The site on this target, a thioesterase superfamily protein from Kineococcus, poses a mixed chemical problem. An exposed strand edge offers backbone hydrogen bonds, while the helices and loops beside it present nonpolar side chains interspersed with arginines. A binder has to cover that surface and compensate any polar groups it takes away from water.

The target sequence is: MARQRLLLSLRWGDMDAYRHVNNVELLRVLEEARVRAFGIASPDGSAPMLATGMVVAKHTVEYLAPLDYRLAPVAVDLWIGRTGGASFEVGYEVLEPDESAVGELRTYVRATTVCVAYDFATGRPRRLGAEERARLAALAP

The starting design, a 94-residue minibinder, is: DDPPLIFQADDVRVELRERGRRATVAVMFRSRRLLEAFARRYGLRPSGPARRVEIAGRTWYRIDVPVESGGNPAIALMRWIELITQARAFLAAQ

In silico complex, binder last:
């Protein structure tokens, strides 16, 4: 099973030291993972391979175990799922870090994001090009 | 330092590490022979010969491929994805 992994820090939100990570912080973590692993959505115009001209259409999130705020990072595994003509899915798991044992530890969250290729010059969805499709396929399980 | 970005499948592991203006892609196969053949096939210039490493009780063979990124993370990421693509295509053809 092919996956990418990175370690991300959780941000301390407010006075809720003993509460579970909320939905807003989780979505920030997933976005940071996409940007770092795939170069998706660089705000300052750098042109990583998958990022230019994408919008998020949908998130799906399953909470499998409680994840409390903590100073130590979490691991995020991610992969490319289904790819359509103008869209693709990013799959994720948020789990306990172990750089040696990708995908085999306690999983806190499973999620999916649907990204749609977008042409900002026309303001419309666009088709994924052949090079983009090949790179997405290389990052799929 | 900073943890690497890791790609792992059953027969290949690829890590990206960045330090300042330099980046390195470590490419790891389960077979030394296949890793050396891969490096020749794609004209890679590793910083040293393939060496044996243990990760979580599994034996891997590793080469380190320097990337002239100049501190640009997009260049390093593109090279990392390119090497993953090439390694998976190579291994699938074996």
């Amino acid at each position: 099973m092919a996956r990418q992994r990175l370690l991300l820090s959780l941000r301390w939100g407010d006075m809720d030291a003993y509460r579970h990570v909320n939905n807003v912080e989780l979505l920030r973590v997933l976005e940071e993972a996409r940007v770092r692993a795939f170069g998706i959505a660089s705000p300052d115009g750098s042109a990583p391979m998958l990022a230019t001209g994408m919008v998020v259409a949908k998130h799906t999130v399953e909470y499998l175990a409680p994840l409390d705020y903590r100073l130590a990072p979490v691991a995020v595994d991610l992969w490319i799922g289904r790819t359509g003509g103008a869209s693709f899915e990013v799959g994720y798991e948020v789990l306990e870090p172990d750089e040696s044992a990708v995908g085999e530890l306690r999983t806190y969250v499973r999620a999916t994001t649907v990204c749609v290729a977008y042409d900002f010059a026309t303001g419309r969805p666009r088709r994924l090009g052949a090079e983009e499709r090949a790179r997405l396929a290389a990052l799929a399980p | 330092d900073d943890p690497p970005l890791i790609f792992q499948a059953d027969d290949v592991r690829v890590e990206l590490r960045e330090r300042g203006r330099r980046a390195t892609v470590a490419v790891m196969f389960r077979s030394r022979r296949l890793l050396e053949a891969f490096a020749r096939r794609y004209g890679l210039r590793p910083s040293g010969p393939a060496r044996r490493v243990e990760i979580a009780g599994r034996t891997w063979y590793r080469i380190d491929v320097p990337v002239e990124s100049g501190g640009n993370p997009a260049i390093a990421l593109m090279r990392w994805i390119e090497l993953i693509t090439q390694a998976r295509a190579f291994l699938a053809a074996q």

However plausible they seem, all structures and binding effects described here are predictions, not measurements.

In the binder's first strand, I6 and Q8 pair with the backbone of target R5 and R3. Its second helix lays L77, W80, I81, T85 and R88 against the neighboring surface. Each candidate is made from, and compared with, the reference, meaning the best design so far.

Binder D2, in a loop, has no lasting contact, while T85 rests against target A138. Is D2R/T85A predicted to enhance affinity, reduce it or leave it alone? It greatly enhances predicted affinity and becomes the reference. A85 only grazes A138, and the new R2 lies near target R36, a like-charge pairing that does not explain the gain. The smaller alanine may let the helix settle better, but neither substitution is tested alone.

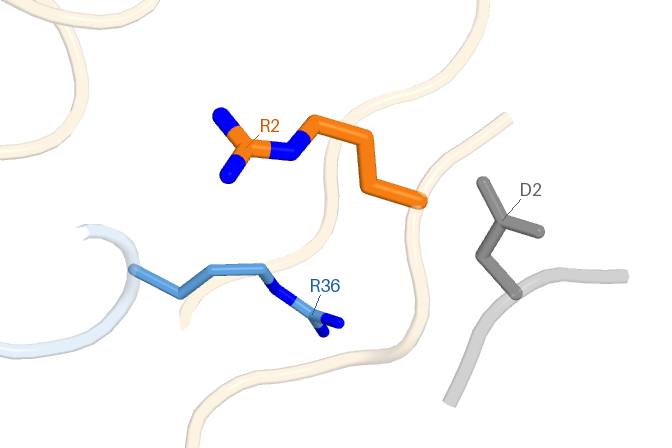
D2R is shown near target R36 with the old binder laid onto the new pose, the old side chain in gray, the new in orange and the target residue in blue. Dashes in these pictures mark polar contacts in a single prediction; some don't hold up in repeat predictions, and the text doesn't count them.

Binder loop residue A56 touches target S100, and L77 sits against target A37, F38 and M49. Does A56G/L77I improve predicted binding? No, it is a regression. G56 loses its contact and I77 merely skims target residues 36 to 39, although binder W80 now reaches A37. Isoleucine, branching nearer the backbone, may fit less closely, and glycine may loosen the loop.

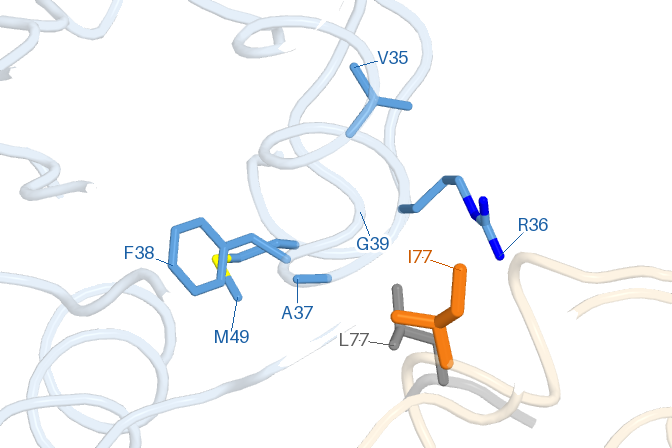
L77I is shown with target V35 to G39 and M49.

Binder R2 is near target R36, and F7 meets target A2. Which way, if any, does R2V/F7R move predicted binding? Sharply downward. No reliable pose emerges, so the new contacts are unknown. Putting a charge in place of an aromatic ring on the pairing strand is one plausible cost.

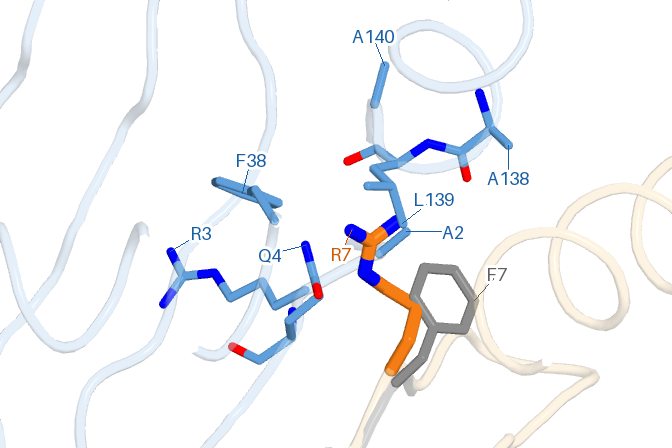
F7R is laid onto the reference pose among target A2, Q4, F38 and L139.

Binder L5 lies against target L6, R36 and A37, and A74 in the second helix meets target P48. How does L5D/A74M classify in predicted affinity? As strongly affinity-reducing. The binder cannot be placed with confidence. Aspartate would probably be costly to bury where leucine sits, and methionine may crowd P48.

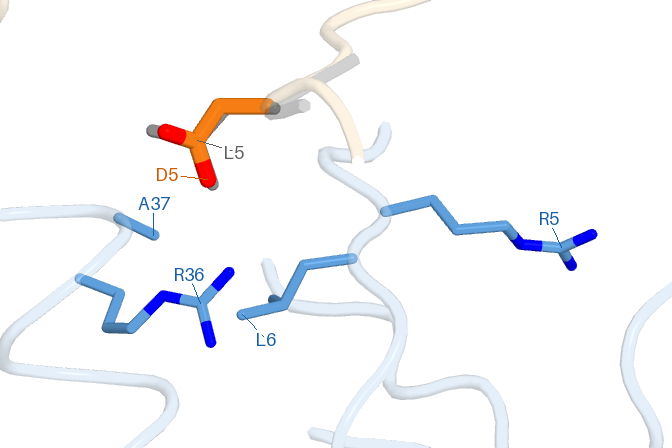
L5D is laid onto the reference pose beside target R5, L6, R36 and A37.

L5F/Q8L changes that same leucine along with binder Q8, whose backbone pairs with target R3. Is it an improvement? No, predicted binding is far worse. L8 keeps the backbone bond, but F5 only brushes target Q4 and R36, and the pose shifts. Binder I84 loses target L139, while binder A56 and R88 reach target D98 and P141. The ring may be too bulky for the leucine's space.

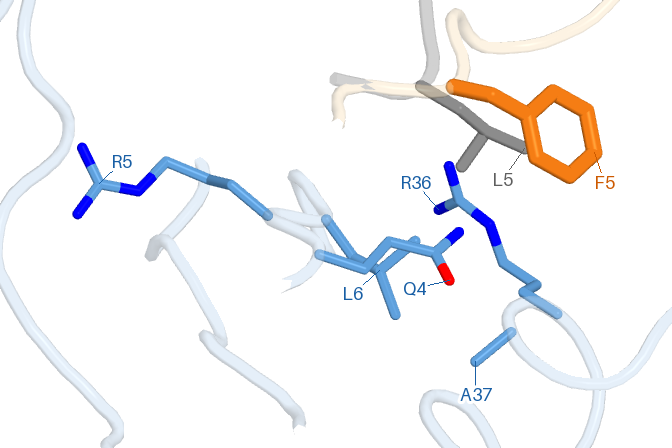
L5F is shown with target Q4, R5, L6, R36 and A37.

Binder I81 contacts target R135 and L139, and R88 hydrogen-bonds to the backbone of target A138 and A140. In which direction does I81K/R88N take binding? The prediction falls steeply, with no dependable pose. Lysine would bring positive charge close to R135, and asparagine is probably too short to reproduce the arginine's bonds.

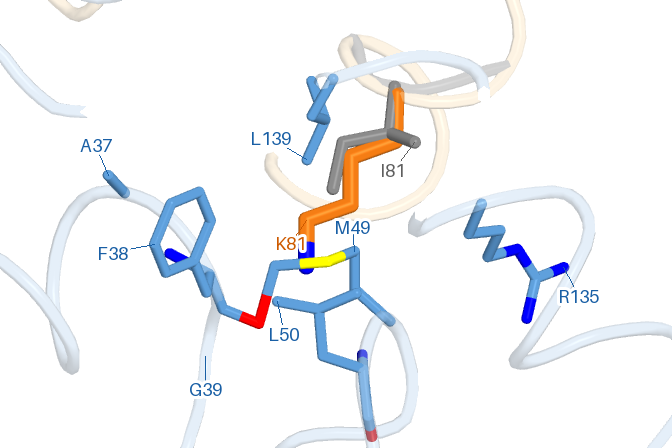
I81K is laid onto the reference pose among target F38, M49, R135 and L139.

Binder P3 leans on target R36, and I81 on target R135 and L139. Is P3I/I81F enhancing, reducing or neutral? It greatly reduces predicted affinity and leaves the binding arrangement uncertain. Phenylalanine may overfill the space at 81, and losing proline may make the opening loop more flexible.

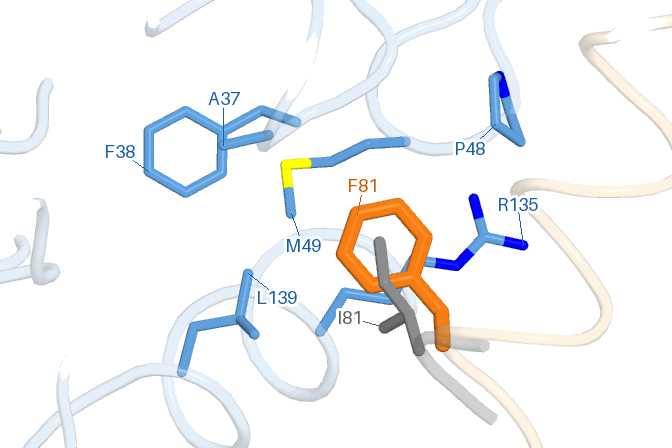
I81F is shown with target A37, F38, P48, M49, R135 and L139.

P3W/W80L replaces the proline beside target R36 and the tryptophan touching target Q4. Does it improve modelled binding? No, it is a large regression. Without a trustworthy pose, contacts cannot show whether added bulk at 3 or the change at 80 is responsible.

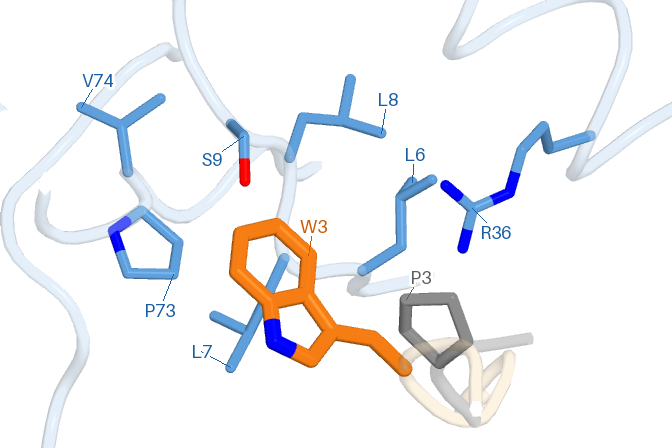
P3W is laid onto the reference pose near target L6 to S9, R36, P73 and V74.

Binder I6 pairs through its backbone with target R5, and I84 touches target L139. Where does I6A/I84M send predicted binding? Far downward, and the complex is poorly defined. Alanine can still make backbone bonds, but it favors strands less than isoleucine does, so the pairing segment may be less stable. Flexible methionine may also fit L139 less well.

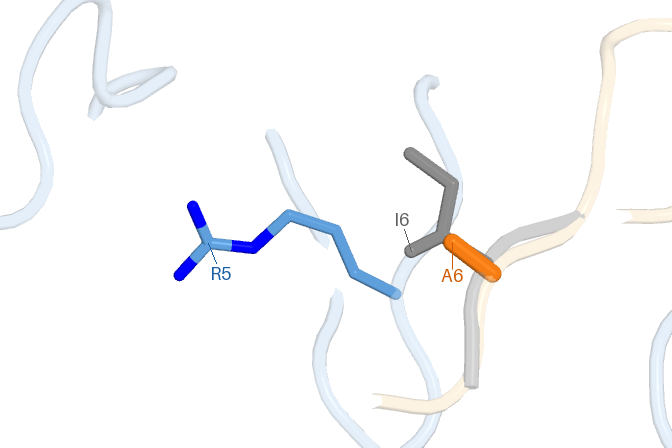
I6A is laid onto the reference pose next to target R5.

Binder I81 contacts target R135 and L139, while A85 just reaches target A138. How should I81T/A85V be classified? As affinity-reducing in the prediction. V85 makes fuller contact with A138, but T81 only lightly touches target M49 and R135. Lost nonpolar packing at 81 may outweigh that gain, or extra bulk at 85 may itself be unhelpful.

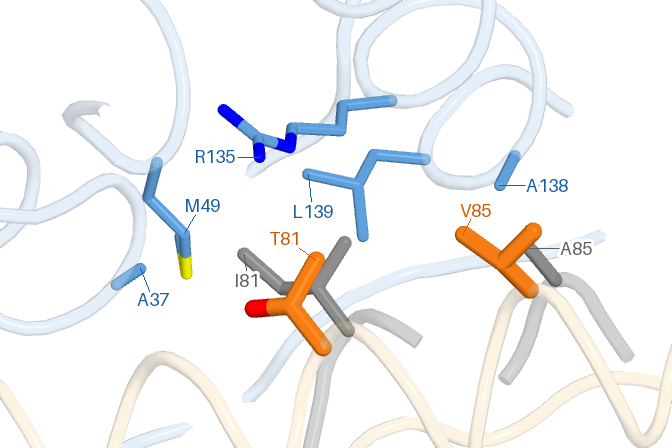
I81T and A85V are shown with target A37, M49, R135, A138 and L139.

Binder R2 sits near the like charge of target R36, and D10 grazes target M1. Does R2E/D10N represent an improvement? No, computed binding is much worse. E2 finds no steady partner, and N10 still grazes M1. Removing a repulsion might be expected to help, so the contacts do not explain this result.

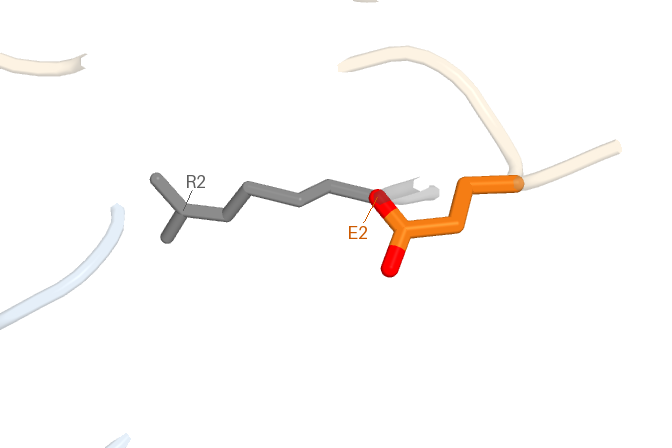
R2E is shown with the old binder laid onto the new pose and no target residue close enough to draw.

Binder A9 rests on target A2, and I81 on target R135 and L139. Does A9R/I81V shift predicted binding up, down or not at all? Well down, with no convincing placement of the binder. Arginine may be too large for the space by A2, and valine offers one carbon less for packing at 81.

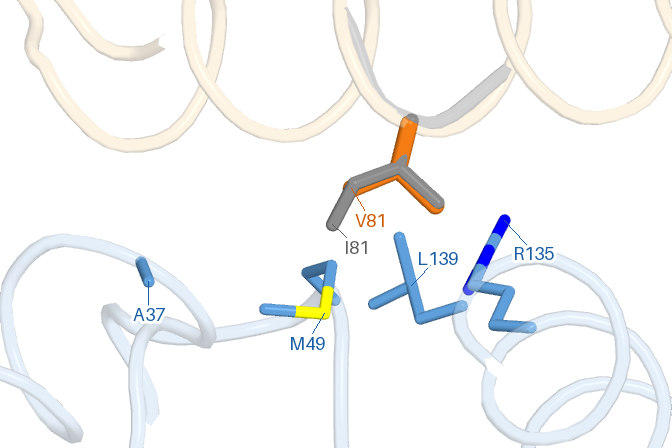
I81V is laid onto the reference pose among target A37, M49, R135 and L139.

Binder P4, in the first strand, lightly touches target R5 and L6, and W80 lies against target Q4. Is P4D/W80T predicted to be enhancing, reducing or neutral? Affinity-enhancing, and this candidate becomes the reference, keeping D2R/T85A. D4 just brushes L6 and T80 has no lasting contact. Elsewhere, binder L5 gains target Q4, and binder R2 leaves target R36 to lie against target L7. Removing the proline or the bulky ring may let the strand settle more comfortably.

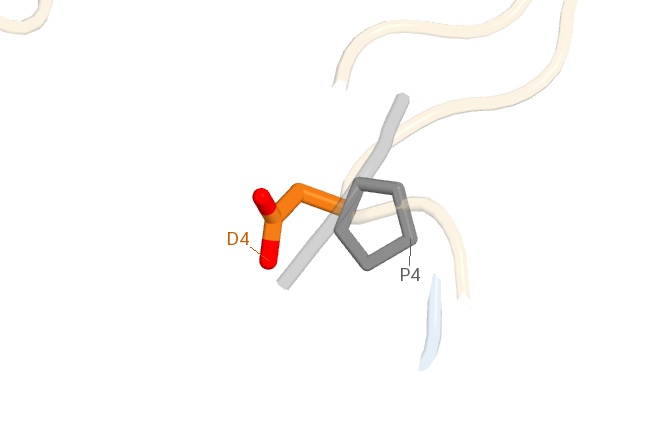
P4D is shown with no target residue close enough to draw.

Binder L5 now contacts target Q4 and L6, and I81 contacts target P48 and R135. Does L5R/I81L improve on this reference? No, predicted binding regresses greatly. R5 keeps L6 and hydrogen-bonds to Q4 and the backbone of target R36, while L81 meets target M49 and L139. However, binder L77 loses target A37 and F38. The new bonds probably fail to repay that lost packing and the cost of partly burying a charge.

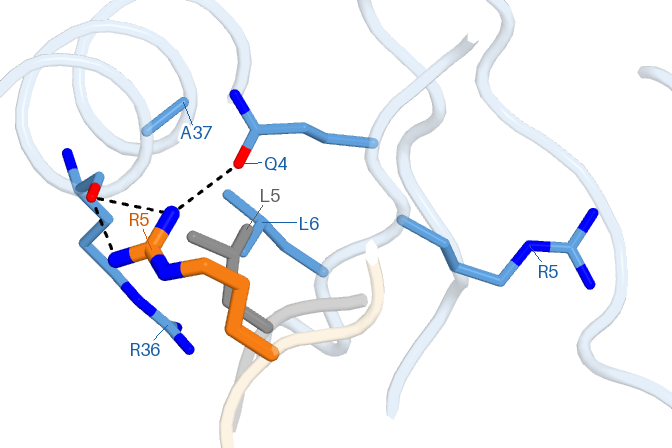
L5R is shown with target Q4, R5, L6, R36 and A37.

I6E/I81Y alters the binder residue paired with target R5 and the one touching target P48 and R135. Which way does predicted binding go? Steeply downward. E6 keeps the backbone bond and lies along R5, while Y81 hydrogen-bonds to target Q4 and touches target R36, A37 and L139. The pose shifts, giving binder R2 a salt bridge to target D98 and binder D4 a backbone bond to target L7, but binder L5, F7 and L77 lose target Q4, L139 and A37, respectively. Tyrosine may wedge the central interface out of position.

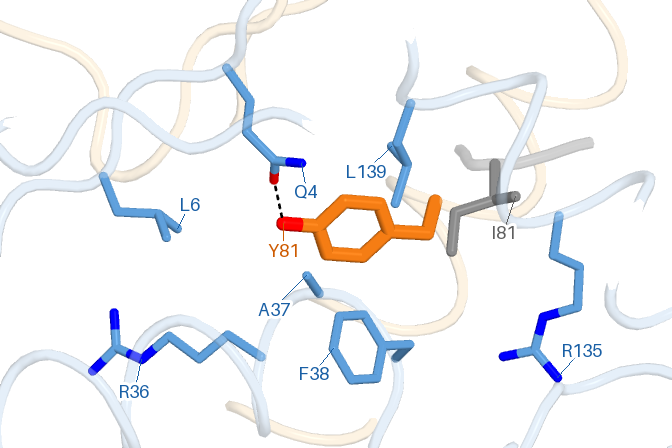
I81Y is shown with target Q4, L6, R36, A37, F38, R135 and L139.

Binder I6 pairs with target R5, and I84 covers target A138 and L139. What class of effect does I6D/I84A have? It strongly reduces predicted affinity, and no pose is reliable. Aspartate is a poor strand former, and alanine probably leaves a gap against the target helix.

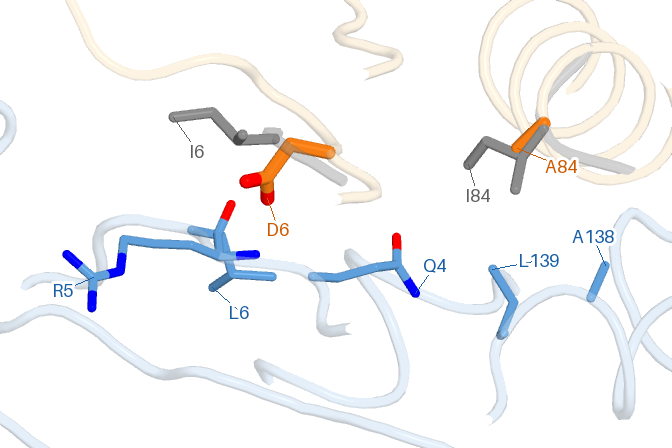
I6D and I84A are laid onto the reference pose with target Q4, R5, L6, A138 and L139.

Binder loop residue G57 has no steady contact, whereas R88 touches target A138 and bonds to the backbone there and at A140. Is G57D/R88K an improvement? No, it is a large predicted regression with an unresolved pose. Lysine keeps the charge but lacks arginine's broad array of hydrogen-bond donors, which may matter here. Aspartate could also strain a loop shaped around glycine.

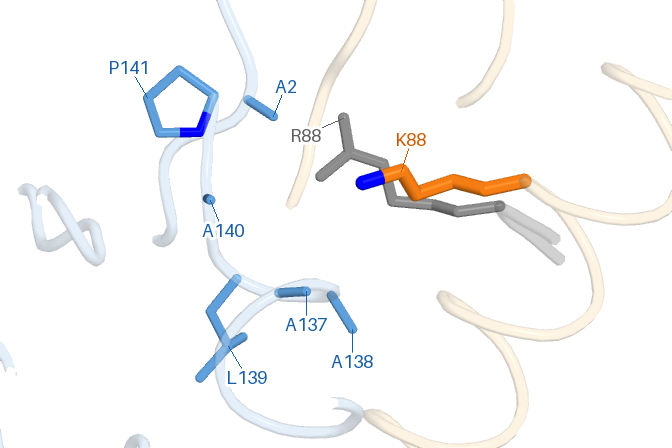
R88K is shown with target A2 and A137 to P141.

Binder L77 sits on target A37, F38 and P48, and R88 holds the backbone of target A138 and A140. In what direction does L77F/R88Q move modelled binding? Far downward, leaving no dependable complex. The ring may not fit the leucine's seat, and glutamine is shorter than arginine and uncharged.

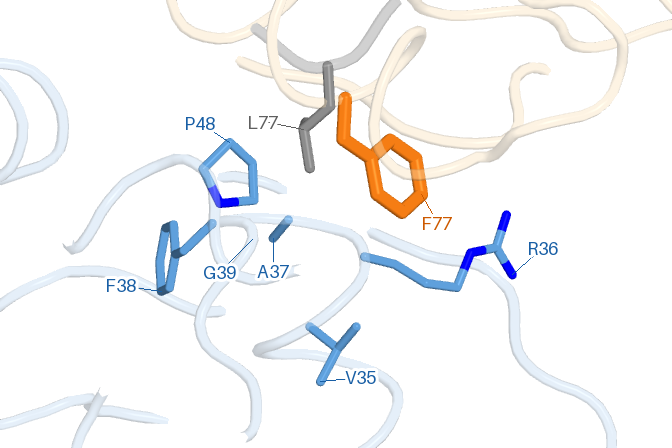
L77F is shown with target V35 to G39 and P48.

A9V/R88L replaces the alanine against target A2 and that same backbone-binding arginine. Does it enhance, reduce or preserve predicted affinity? It reduces it greatly, and the binder's position is uncertain. A leucine side chain cannot donate hydrogen bonds, which is a likely cost, and valine may crowd A2.

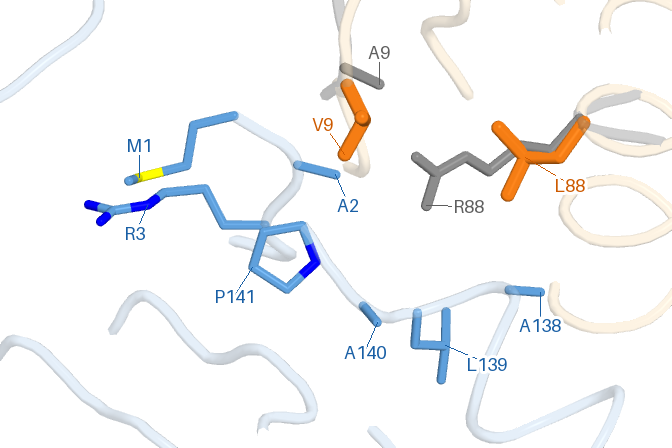
R88L and A9V are laid onto the reference pose with target M1 to R3 and A138 to P141.

The best design overall carries D2R/P4D/W80T/T85A. It is predicted to bind far better than the start, with a confidently modelled interface.

Its sequence is: DRPDLIFQADDVRVELRERGRRATVAVMFRSRRLLEAFARRYGLRPSGPARRVEIAGRTWYRIDVPVESGGNPAIALMRTIELIAQARAFLAAQ

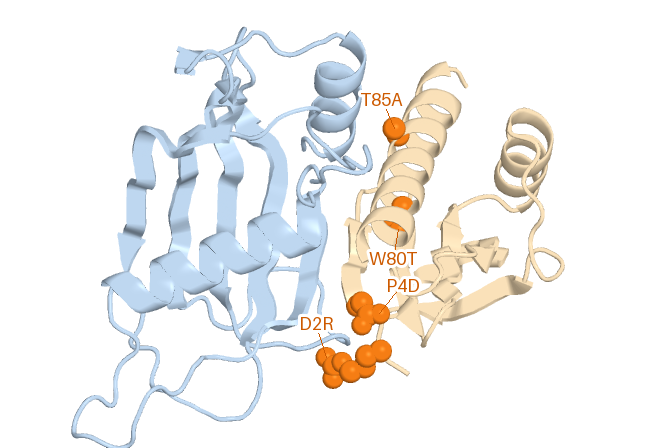
The whole final complex shows the target in pale blue and the binder in pale orange, with side chains that differ from the start as orange spheres.

The predictions favor a binder that pairs a strand with the target's exposed edge and sets a closely fitting helix beside it. Because every candidate changes two residues, preferences at single positions remain inferences. On the strand, binder positions 6 and 8 supply backbone bonds to target R5 and R3, with strand-forming isoleucine favored at 6. Around them, leucine at 5 covers target Q4 and L6, phenylalanine at 7 reaches target A2, Q4 and L139, and a small alanine at 9 fits against A2.

On the helix, the predictions favor nonpolar side chains of closely matched shape: binder L77 against target A37, F38 and P48, I81 against target P48 and R135, and I84 against target A138 and L139, with binder A74 and M78 also meeting P48. Arginine is favored at 88, where it bonds to the backbone of target A138 and A140. Position 85 does well when small, and position 80 does not need a large ring.

The changes to avoid, on these predictions, are charges at binder positions 5, 6, 7 and 81, rings at 5, 77 and 81, shorter side chains at 81 and 84, larger ones at 9, and replacement of R88. Keeping R2 is also favored, though its contacts do not say why. Added hydrogen bonds or salt bridges are not expected to help when they come at the expense of the central nonpolar packing.